The target was a DUF4276 family protein from Methylococcaceae.

Target sequence: MNRNAHVFILCEDTVHYHFARKYFELLGFDTRKIRGDFNPKGRSTGSGAEFVKARYEKEVQAFRSKITYLDYILVVIIDDDTIGNAQHLKPTPLADEAILIFSPIRNIESWFCYIDTGDLDIEEPDEKGKIKDYAPHYKKGSKPTEFAKKLKAEICLKGLPNTAPSSLRQACNELARLKN

Starting minibinder sequence: MKISDEDKAKLKEFAKYFKEHYPLPIDRVGKESFEYFLEDKFGDDPENKELVKSAEENLDEYKEEFLKLLQ

Backbone model:
């Protein structure tokens, strides 16, 4: 993993940004080289996802230009609280591109619940097909940087057990592409 | 409430550090983002307990002072 790389984090809001930024810092990346952008109005009513979708192609083109003279990583975070948010992101990254797409199911606070309690069922729908929304539980008094610290930087690169939530396992698999 | 001279000096040093290590546009630094940066930088430091406490109790005022120092 090239910890001298520049990192750009395109994400929905300040919670996404602070979690990811802190996690890359704990991996040993230089914070002077970590930049990002997010919707200052937050995630309500899908506005965060629309912010990311509207800017994704531009950031991919910027990535493809910058890798000609920099070591550069594009991180994209988009909650998958509706069908196919990540699937709507075009262009699709090439397998050798350091373009990492993280799509928490239902949202990043579901990851916080797993990190906080070890709950394996954070992605399970109820009898009506609805996945629980953990955002109200983690909005007040909880800090995204504390969850990044609790996750421990090395655990994702070693791989999570098959019982861990699928969207977090997928995110760890994306991070593992940087080791190569 | 007036921000103490001691806290203003600490915010000034933090703004200098922030420009180097958190290159975000000023309009992306809202109350939540400022609080997260403040807790991350100072939250585990006993010498800065009073700074963090005062800032959390007066978040709008401390954030506005910080934004002035970033300009």
């Amino acid at each position: 993993m090239n910890r001298n790389a520049h990192v750009f984090i395109l994400c929905e809001d300040t919670v996404h940004y602070h979690f990811a930024r802190k996690y890359f810092e704990l991996l040993g990346f230089d914070t002077r080289k970590i930049r990002g952008d997010f919707n200052p109005k937050g995630r309500s009513t899908g506005s965060g996802a629309e912010f990311v979708k509207a800017r994704y192609e531009k950031e991919v083109q910027a990535f493809r230009s910058k890798i000609t003279y920099l070591d550069y990583i594009l991180v994209v975070i988009i909650d998958d609280d509706t069908i196919g948010n990540a699937q709507h992101l075009k262009p699709t990254p090439l397998a050798d591109e350091a373009i990492l797409i993280f799509s928490p199911i239902r949202n990043i606070e579901s990851w916080f619940c797993y990190i906080d309690t070890g709950d394996l069922d954070i992605e399970e729908p109820d009898e009506k097909g609805k996945i629980k929304d953990y955002a109200p539980h983690y909005k007040k008094g909880s800090k995204p940087t504390e969850f990044a610290k609790k996750l421990k930087a090395e655990i994702c690169l070693k791989g999570l057990p098959n019982t861990a939530p699928s969207s977090l396992r997928q995110a760890c698999n994306e991070l593992a592409r940087l080791k190569n | 409430m007036k921000i103490s001279d001691e806290d203003k000096a600490k915010l000034k040093e933090f703004a200098k550090y922030f420009k180097e290590h958190y290159p975000l546009p000023i309009d992306r630094v809202g109350k939540e983002s400022f609080e997260y940066f403040l807790e991350d930088k100072f939250g585990d430091d006993p010498e800065n307990k009073e700074l963090v406490k005062s800032a959390e109790e007066n978040l709008d005022e401390y954030k506005e002072e910080f934004l002035k120092l970033l300009q």

Every structure and binding outcome described here was predicted by computation, and none was measured.

I'd call the first mutant, E20R/R28V, a heavy loser for predicted binding. The binder's E20, in helix 1, had only grazed target R32, but its loop residue R28 had formed a salt bridge with target D37, hydrogen-bonded to the backbone of F38 and lain against F38 and P40. The mutant could not be placed reliably on the target. Valine has neither arginine's reach nor its charge, so I suspected R28V, although putting a positive charge near target R32 may also have hurt.

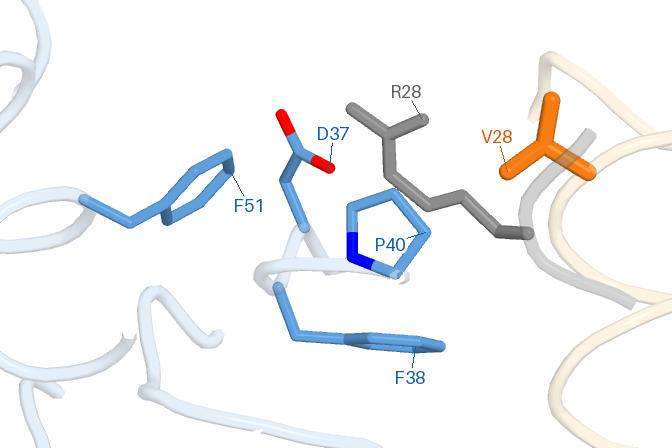
R28V laid onto the earlier pose near target D37, F38 and P40, with the old side chain gray, the new one orange and target residues blue. Throughout, dashed lines are the polar contacts of just the one model drawn; the text counts only contacts that most of the models share.

For modelled binding, S33L/E39V was very harmful. In the binder's helix 2, S33 had hydrogen-bonded to target H18, and E39 had rested against target K143. With both made hydrophobic, no convincing complex emerged. A leucine side chain cannot supply that hydrogen bond and needs more room than serine, but the two edits were not separated.

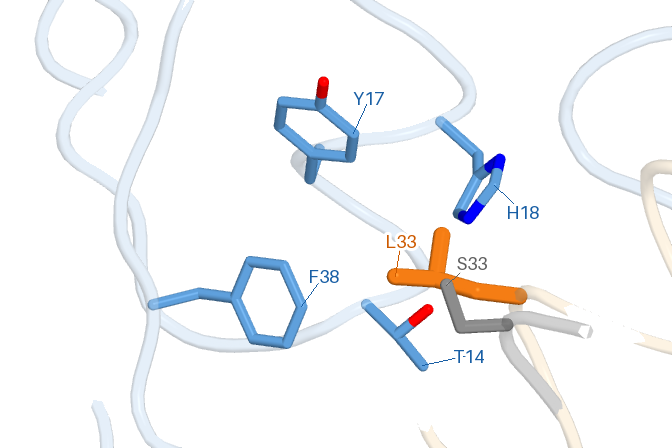
S33L laid onto the earlier pose, with target T14, Y17, H18 and F38.

Carrying L24M/S33L, the binder was severely impaired in predicted binding relative to the working design, still the starting sequence. Its loop residue L24 had sat against target Y17 and F38, and the S33 hydroxyl was again removed. Once more there was no trustworthy placement. Methionine is a fairly mild replacement for leucine, so the shared S33L seemed the likelier culprit.

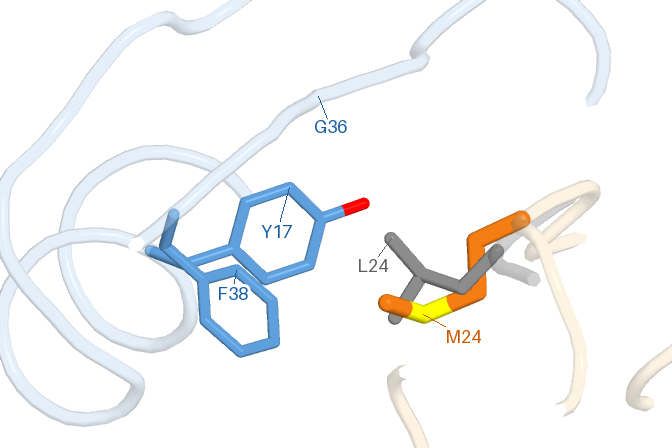
L24M beside target Y17, G36 and F38.

With H21Q, the binder was predicted to grip the target worse. At the end of its helix 1, glutamine did what histidine had done, keeping a backbone hydrogen bond to target R21, a hydrogen bond to T31 and contact with R32. The contacts therefore did not explain the loss.

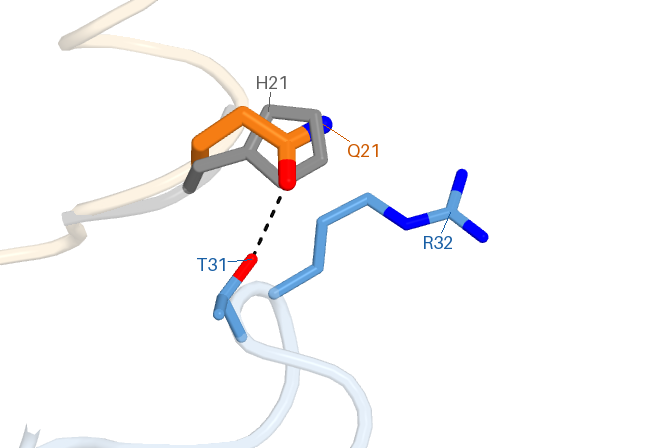
H21Q beside target T31 and R32.

Against the target, P25D made for a far better binder in the prediction. The proline, in the loop between the binder's first two helices, had made no lasting contact, whereas aspartate lay against target Y17 and hydrogen-bonded to it. The binder also shifted. Its Y22 gained a hydrogen bond to target E25 and contact with T31, and its L24 reached target R32. Meanwhile, binder H21 lost its earlier hydrogen bond to target T31 and its side-chain contact with R32, and binder P23 left target R35. A carboxylate is a good partner for a tyrosine hydroxyl, and removing the proline may also have let the loop settle differently. This became the working design.

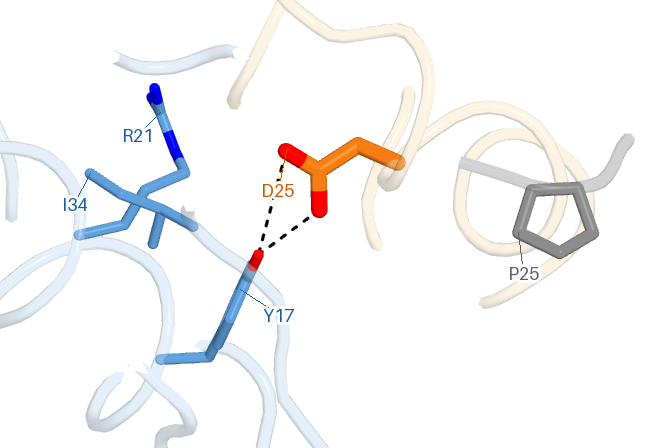
P25D near target Y17, R21 and I34, with the old binder laid onto the new pose.

Applied to this new design, P23S/E32S was predicted to be strongly detrimental. The binder's loop residue P23 had been touching target R32, and its E32, in helix 2, had lain against target T14 and P40. The mutant found no dependable binding position. Serine would loosen the loop at one site and offer less surface at the other, and either could have mattered.

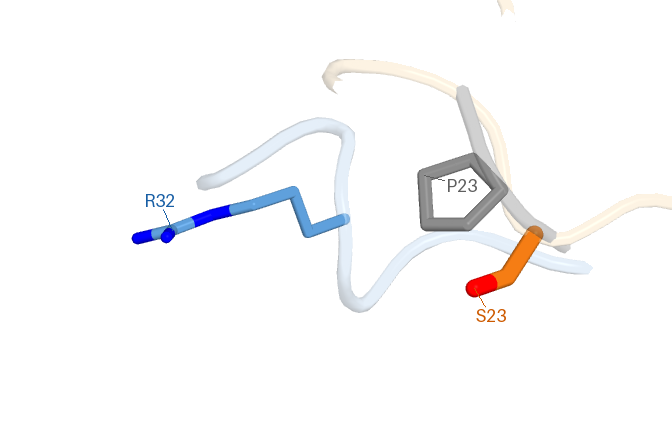
P23S laid onto the earlier pose beside target R32.

I'd call Y22P/S33N a loser for computed binding. Asparagine preserved the hydrogen bond from binder position 33 to target H18. Proline, however, gave up the tyrosine's hydrogen bond to target E25 and its contact with T31, making a backbone hydrogen bond to R35 instead. As the binder moved, its P23 and L24 left target R32, its Y17 and H21 took up contact there, and the P23 backbone bonded to target Y17. The rearranged loop looked the more likely cause, though S33N could not be cleared.

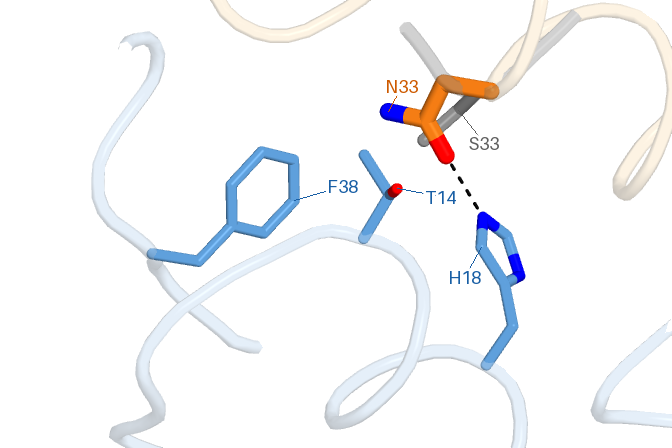
S33N beside target T14, H18 and F38.

For predicted binding, E47N was harmful. This position, in a binder loop beyond helix 2, made no persistent target contact as either residue. Elsewhere, the binder's D40 lost a salt bridge to target R21. Any effect was presumably indirect, and the contacts did not show how it arose.

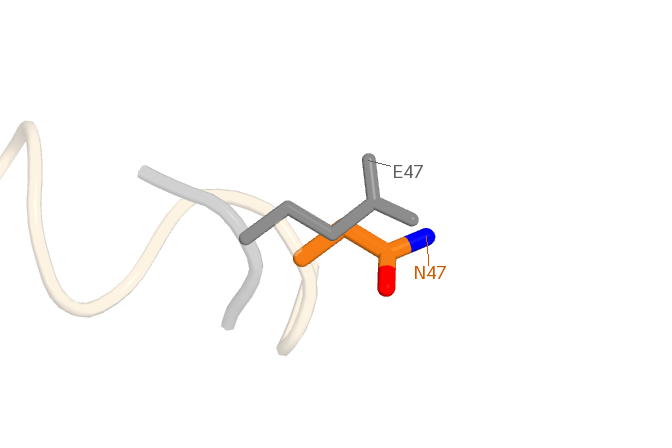
E47N, with no target residue close enough to be drawn.

Carrying E32V/Y36P, the binder was greatly impaired in modelled binding and had no well-defined place on the target. Its Y36 had covered target T14, V15, H18 and P144, next to the contacts of its E32 with target T14 and P40. Proline removes that broad ring and tends to break a helix, so it may have disturbed helix 2 as a whole, with valine's share unknown.

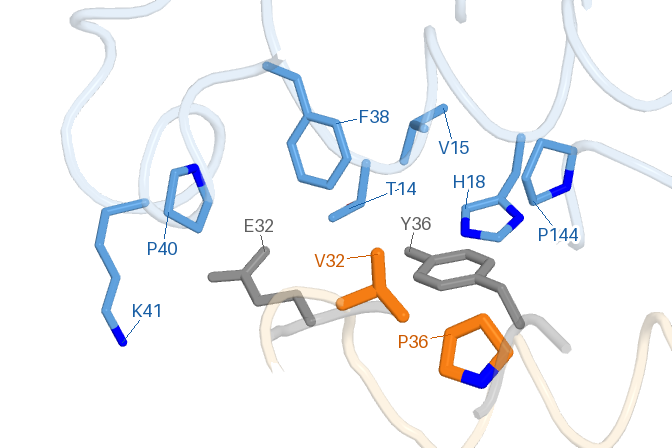
Y36P and E32V laid onto the earlier pose, with target T14, V15, H18, P40 and P144.

With Y22T/R28M, the binder was expected to grip the target much worse, and no credible complex formed. In the working design, binder Y22 hydrogen-bonded to target E25, while binder R28 lay along target Y17 and F38 and bonded to the backbone of G36. Threonine is probably too short to stand in for the tyrosine, and methionine keeps much of arginine's length but none of its side-chain hydrogen-bond donors.

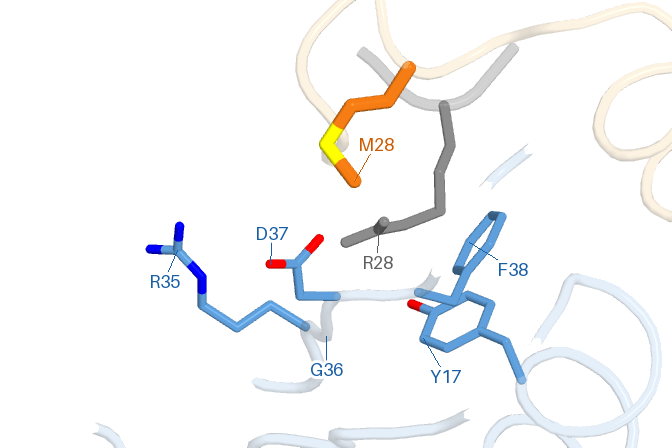
R28M laid onto the earlier pose, with target Y17, G36, D37 and F38.

Against the target, P23S/R28V made for a much worse predicted binder. Valine only brushed target F38, giving up the arginine's contact with Y17 and its bond to the G36 backbone, while serine sat against target R35 instead of R32. The binder shifted, so that its Y22 let go of target E25 and T31 and its L24 left target R32. A new hydrogen bond from binder E32 to target T14 evidently did not compensate. Every replacement of R28 had fared badly, though always alongside another edit.

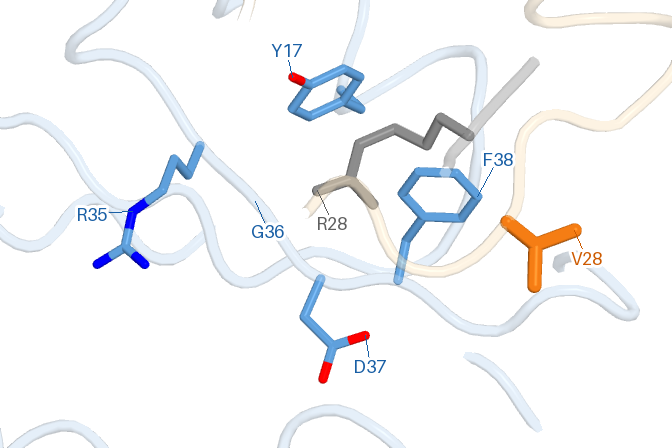
R28V beside target Y17, R35, G36, D37 and F38.

Applied to the working design, H21N/D40E was predicted to be beneficial. Asparagine kept a backbone hydrogen bond to target T31 but lost the one between main chains with R32. In helix 2, glutamate reproduced the aspartate's salt bridges to target R21 and K22, its contact with T145 and its uncomfortable closeness to the acidic E25. Binder L24 gained contact with target I34, and binder D44 came near the like charge of target E146. These small changes gave no clear reason for the gain, and neither edit could claim it alone. Both were carried forward.

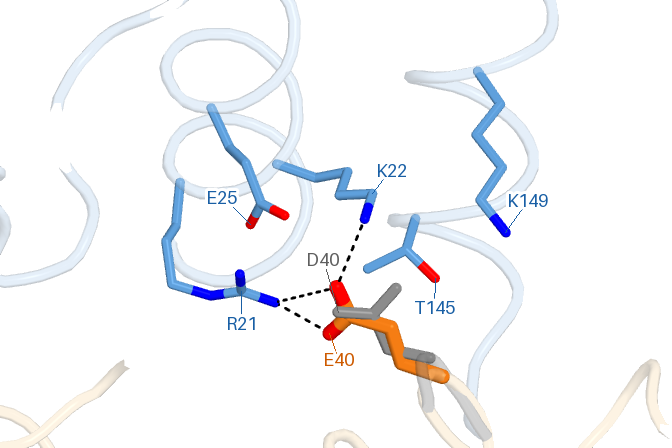
D40E among target R21, K22, E25, T145 and K149.

I'd call Y36W a loser for modelled binding. Tryptophan still covered target T14, V15, H18 and P144 but lost the tyrosine's contact with G141, while binder Y22 picked up target R21. I inferred that the site preferred tyrosine's shape or its hydroxyl, and that extra aromatic bulk bought nothing.

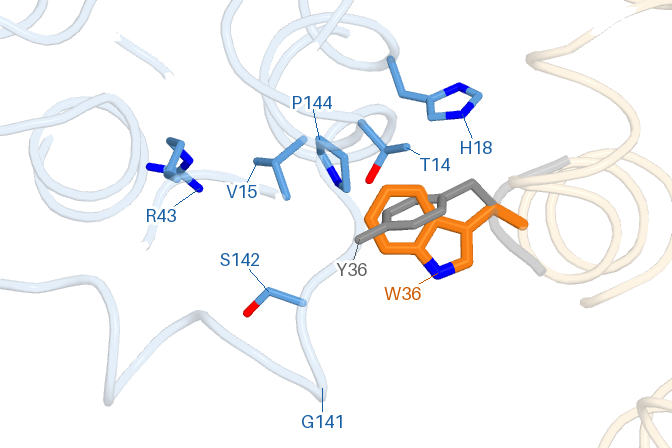
Y36W among target T14, V15, H18, G141 and P144.

For computed binding, E32M was very harmful. The binder's glutamate had only skimmed target T14 and P40, and methionine skimmed T14 alone. Binder Y36 lost target V15, although binder N21, Y22 and S33 gained contacts. So large a drop was not accounted for by these changes. Serine and valine here had also appeared in poor mutants, so the negative charge may have mattered, perhaps through attraction to this rather basic target surface.

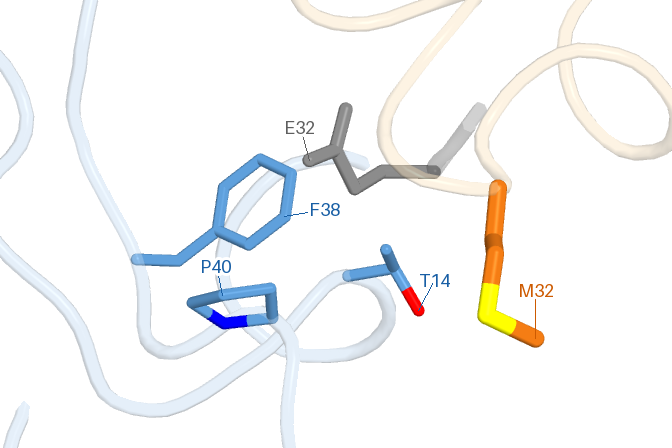
E32M beside target T14, F38 and P40.

Carrying F37Y, the binder was essentially unchanged in predicted binding. Either ring, projecting from helix 2, lay against target H18 and R21, and binder Y22 gained contact with that same arginine. The added hydroxyl found no hydrogen-bond partner on the target and seemed merely tolerated. The working design kept F37.

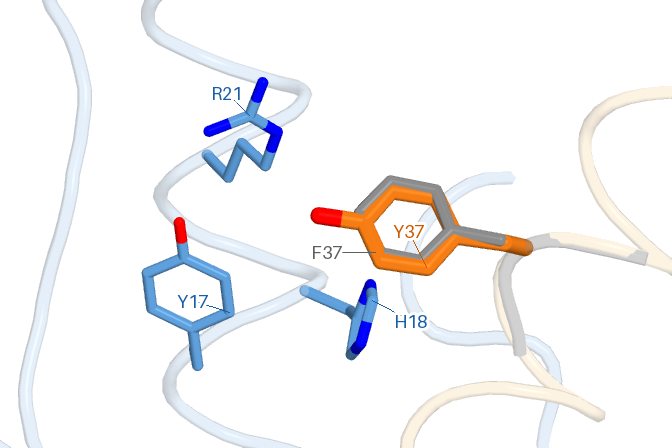
F37Y beside target Y17, H18 and R21.

With F37Y/E40R, the binder was predicted to grip the target far worse, and could not be positioned with any certainty. Since F37Y alone had been neutral, this pointed to E40R. The binder's glutamate had paired with target R21 and K22, and arginine would turn that attraction into repulsion, apparently outweighing any benefit from the nearby target E25.

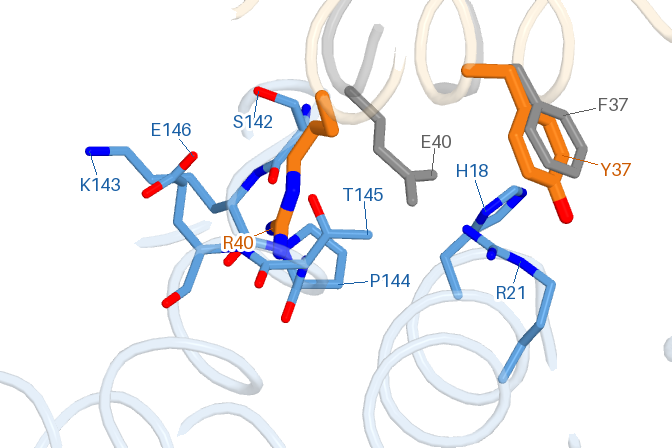
E40R and F37Y laid onto the earlier pose, with target H18, R21, K143, T145 and E146.

Against the target, Y36S made for a far worse binder in the model, with no reliable bound arrangement. Serine retained a hydroxyl but removed the ring that had spanned target T14, V15, H18, G141 and P144. Together with the milder loss for tryptophan, this suggested that the position needed a broad aromatic surface, with tyrosine the best fit tried.

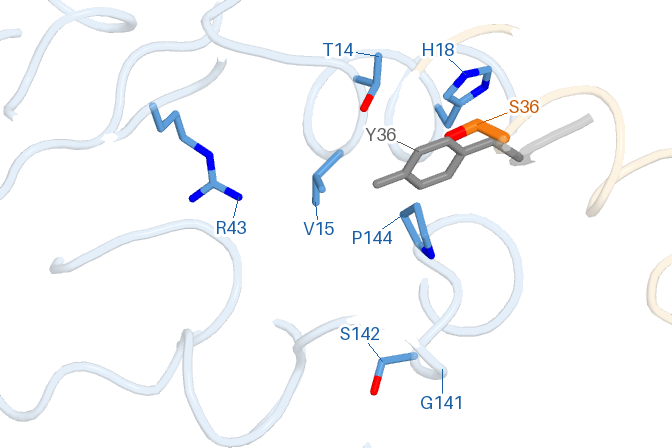
Y36S among target T14, V15, H18, G141 and P144.

Applied to the working design, G30D/E40D was predicted to be beneficial. The binder's loop glycine had made no regular contact, and aspartate there lightly met target T14 and P40. Restoring aspartate at binder position 40 kept the salt bridge to target K22 and the contact with T145, but gave up the bridge to R21. Binder N21 gained a main-chain hydrogen bond with target R32, binder E32 and S33 settled against target T14 and H18 respectively, and binder D44 was no longer close to target E146. The gain may have come from this slightly closer seating, but could not be assigned to either edit. Both were kept.

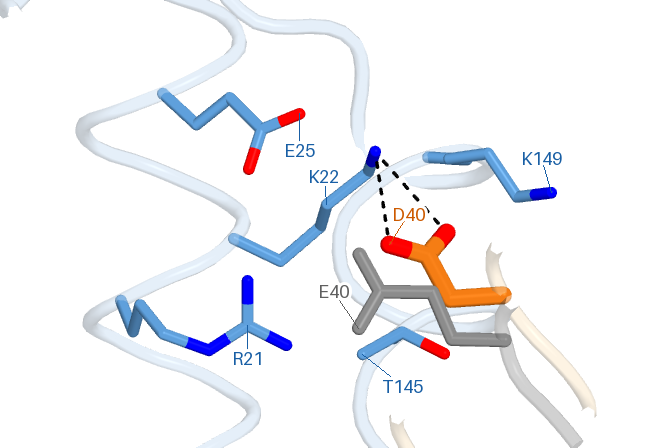
E40D among target R21, K22, E25, T145 and K149.

That mutant was the best design of the run. It differed from the start by H21N/P25D/G30D, had a confidently modelled interface and was predicted to bind far better.

Final sequence: MKISDEDKAKLKEFAKYFKENYPLDIDRVDKESFEYFLEDKFGDDPENKELVKSAEENLDEYKEEFLKLLQ

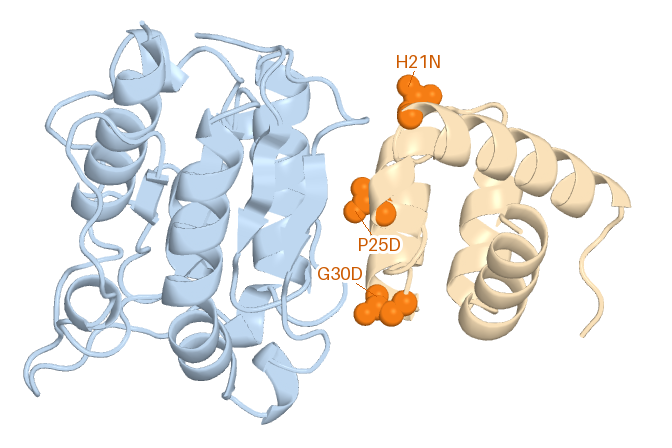
The whole final complex, with the target pale blue, the binder pale orange and the side chains that differ from the start as orange spheres.

The predictions favored a binder that held this target with both its first loop and helix 2. In the loop, the clearest gain came from aspartate at 25, hydrogen-bonding to target Y17. Around it, binder N21 made backbone bonds to target T31 and R32, binder Y22 bonded to target E25, and binder P23 and L24 gave nonpolar contact around target R32. Binder R28 supplied the length and charge to reach target D37 and the F38 backbone. The evidence for keeping Y22, P23, L24 and R28, and for adding N21 and D30, came only from paired edits.

Along the binder's helix 2, the predictions favored glutamate at 32, a small hydrogen-bonding residue at 33 facing target H18, tyrosine at 36 over target T14, H18 and P144, and phenylalanine or tyrosine at 37. They also favored an acid at 40 beside target K22, with binder D44 pairing with target K149 just beyond. They went against a positive charge at binder position 40, shrinking or enlarging Y36, removing the acid at 32 or 47, glutamine at 21 and, less certainly, hydrophobic replacements for R28 or S33.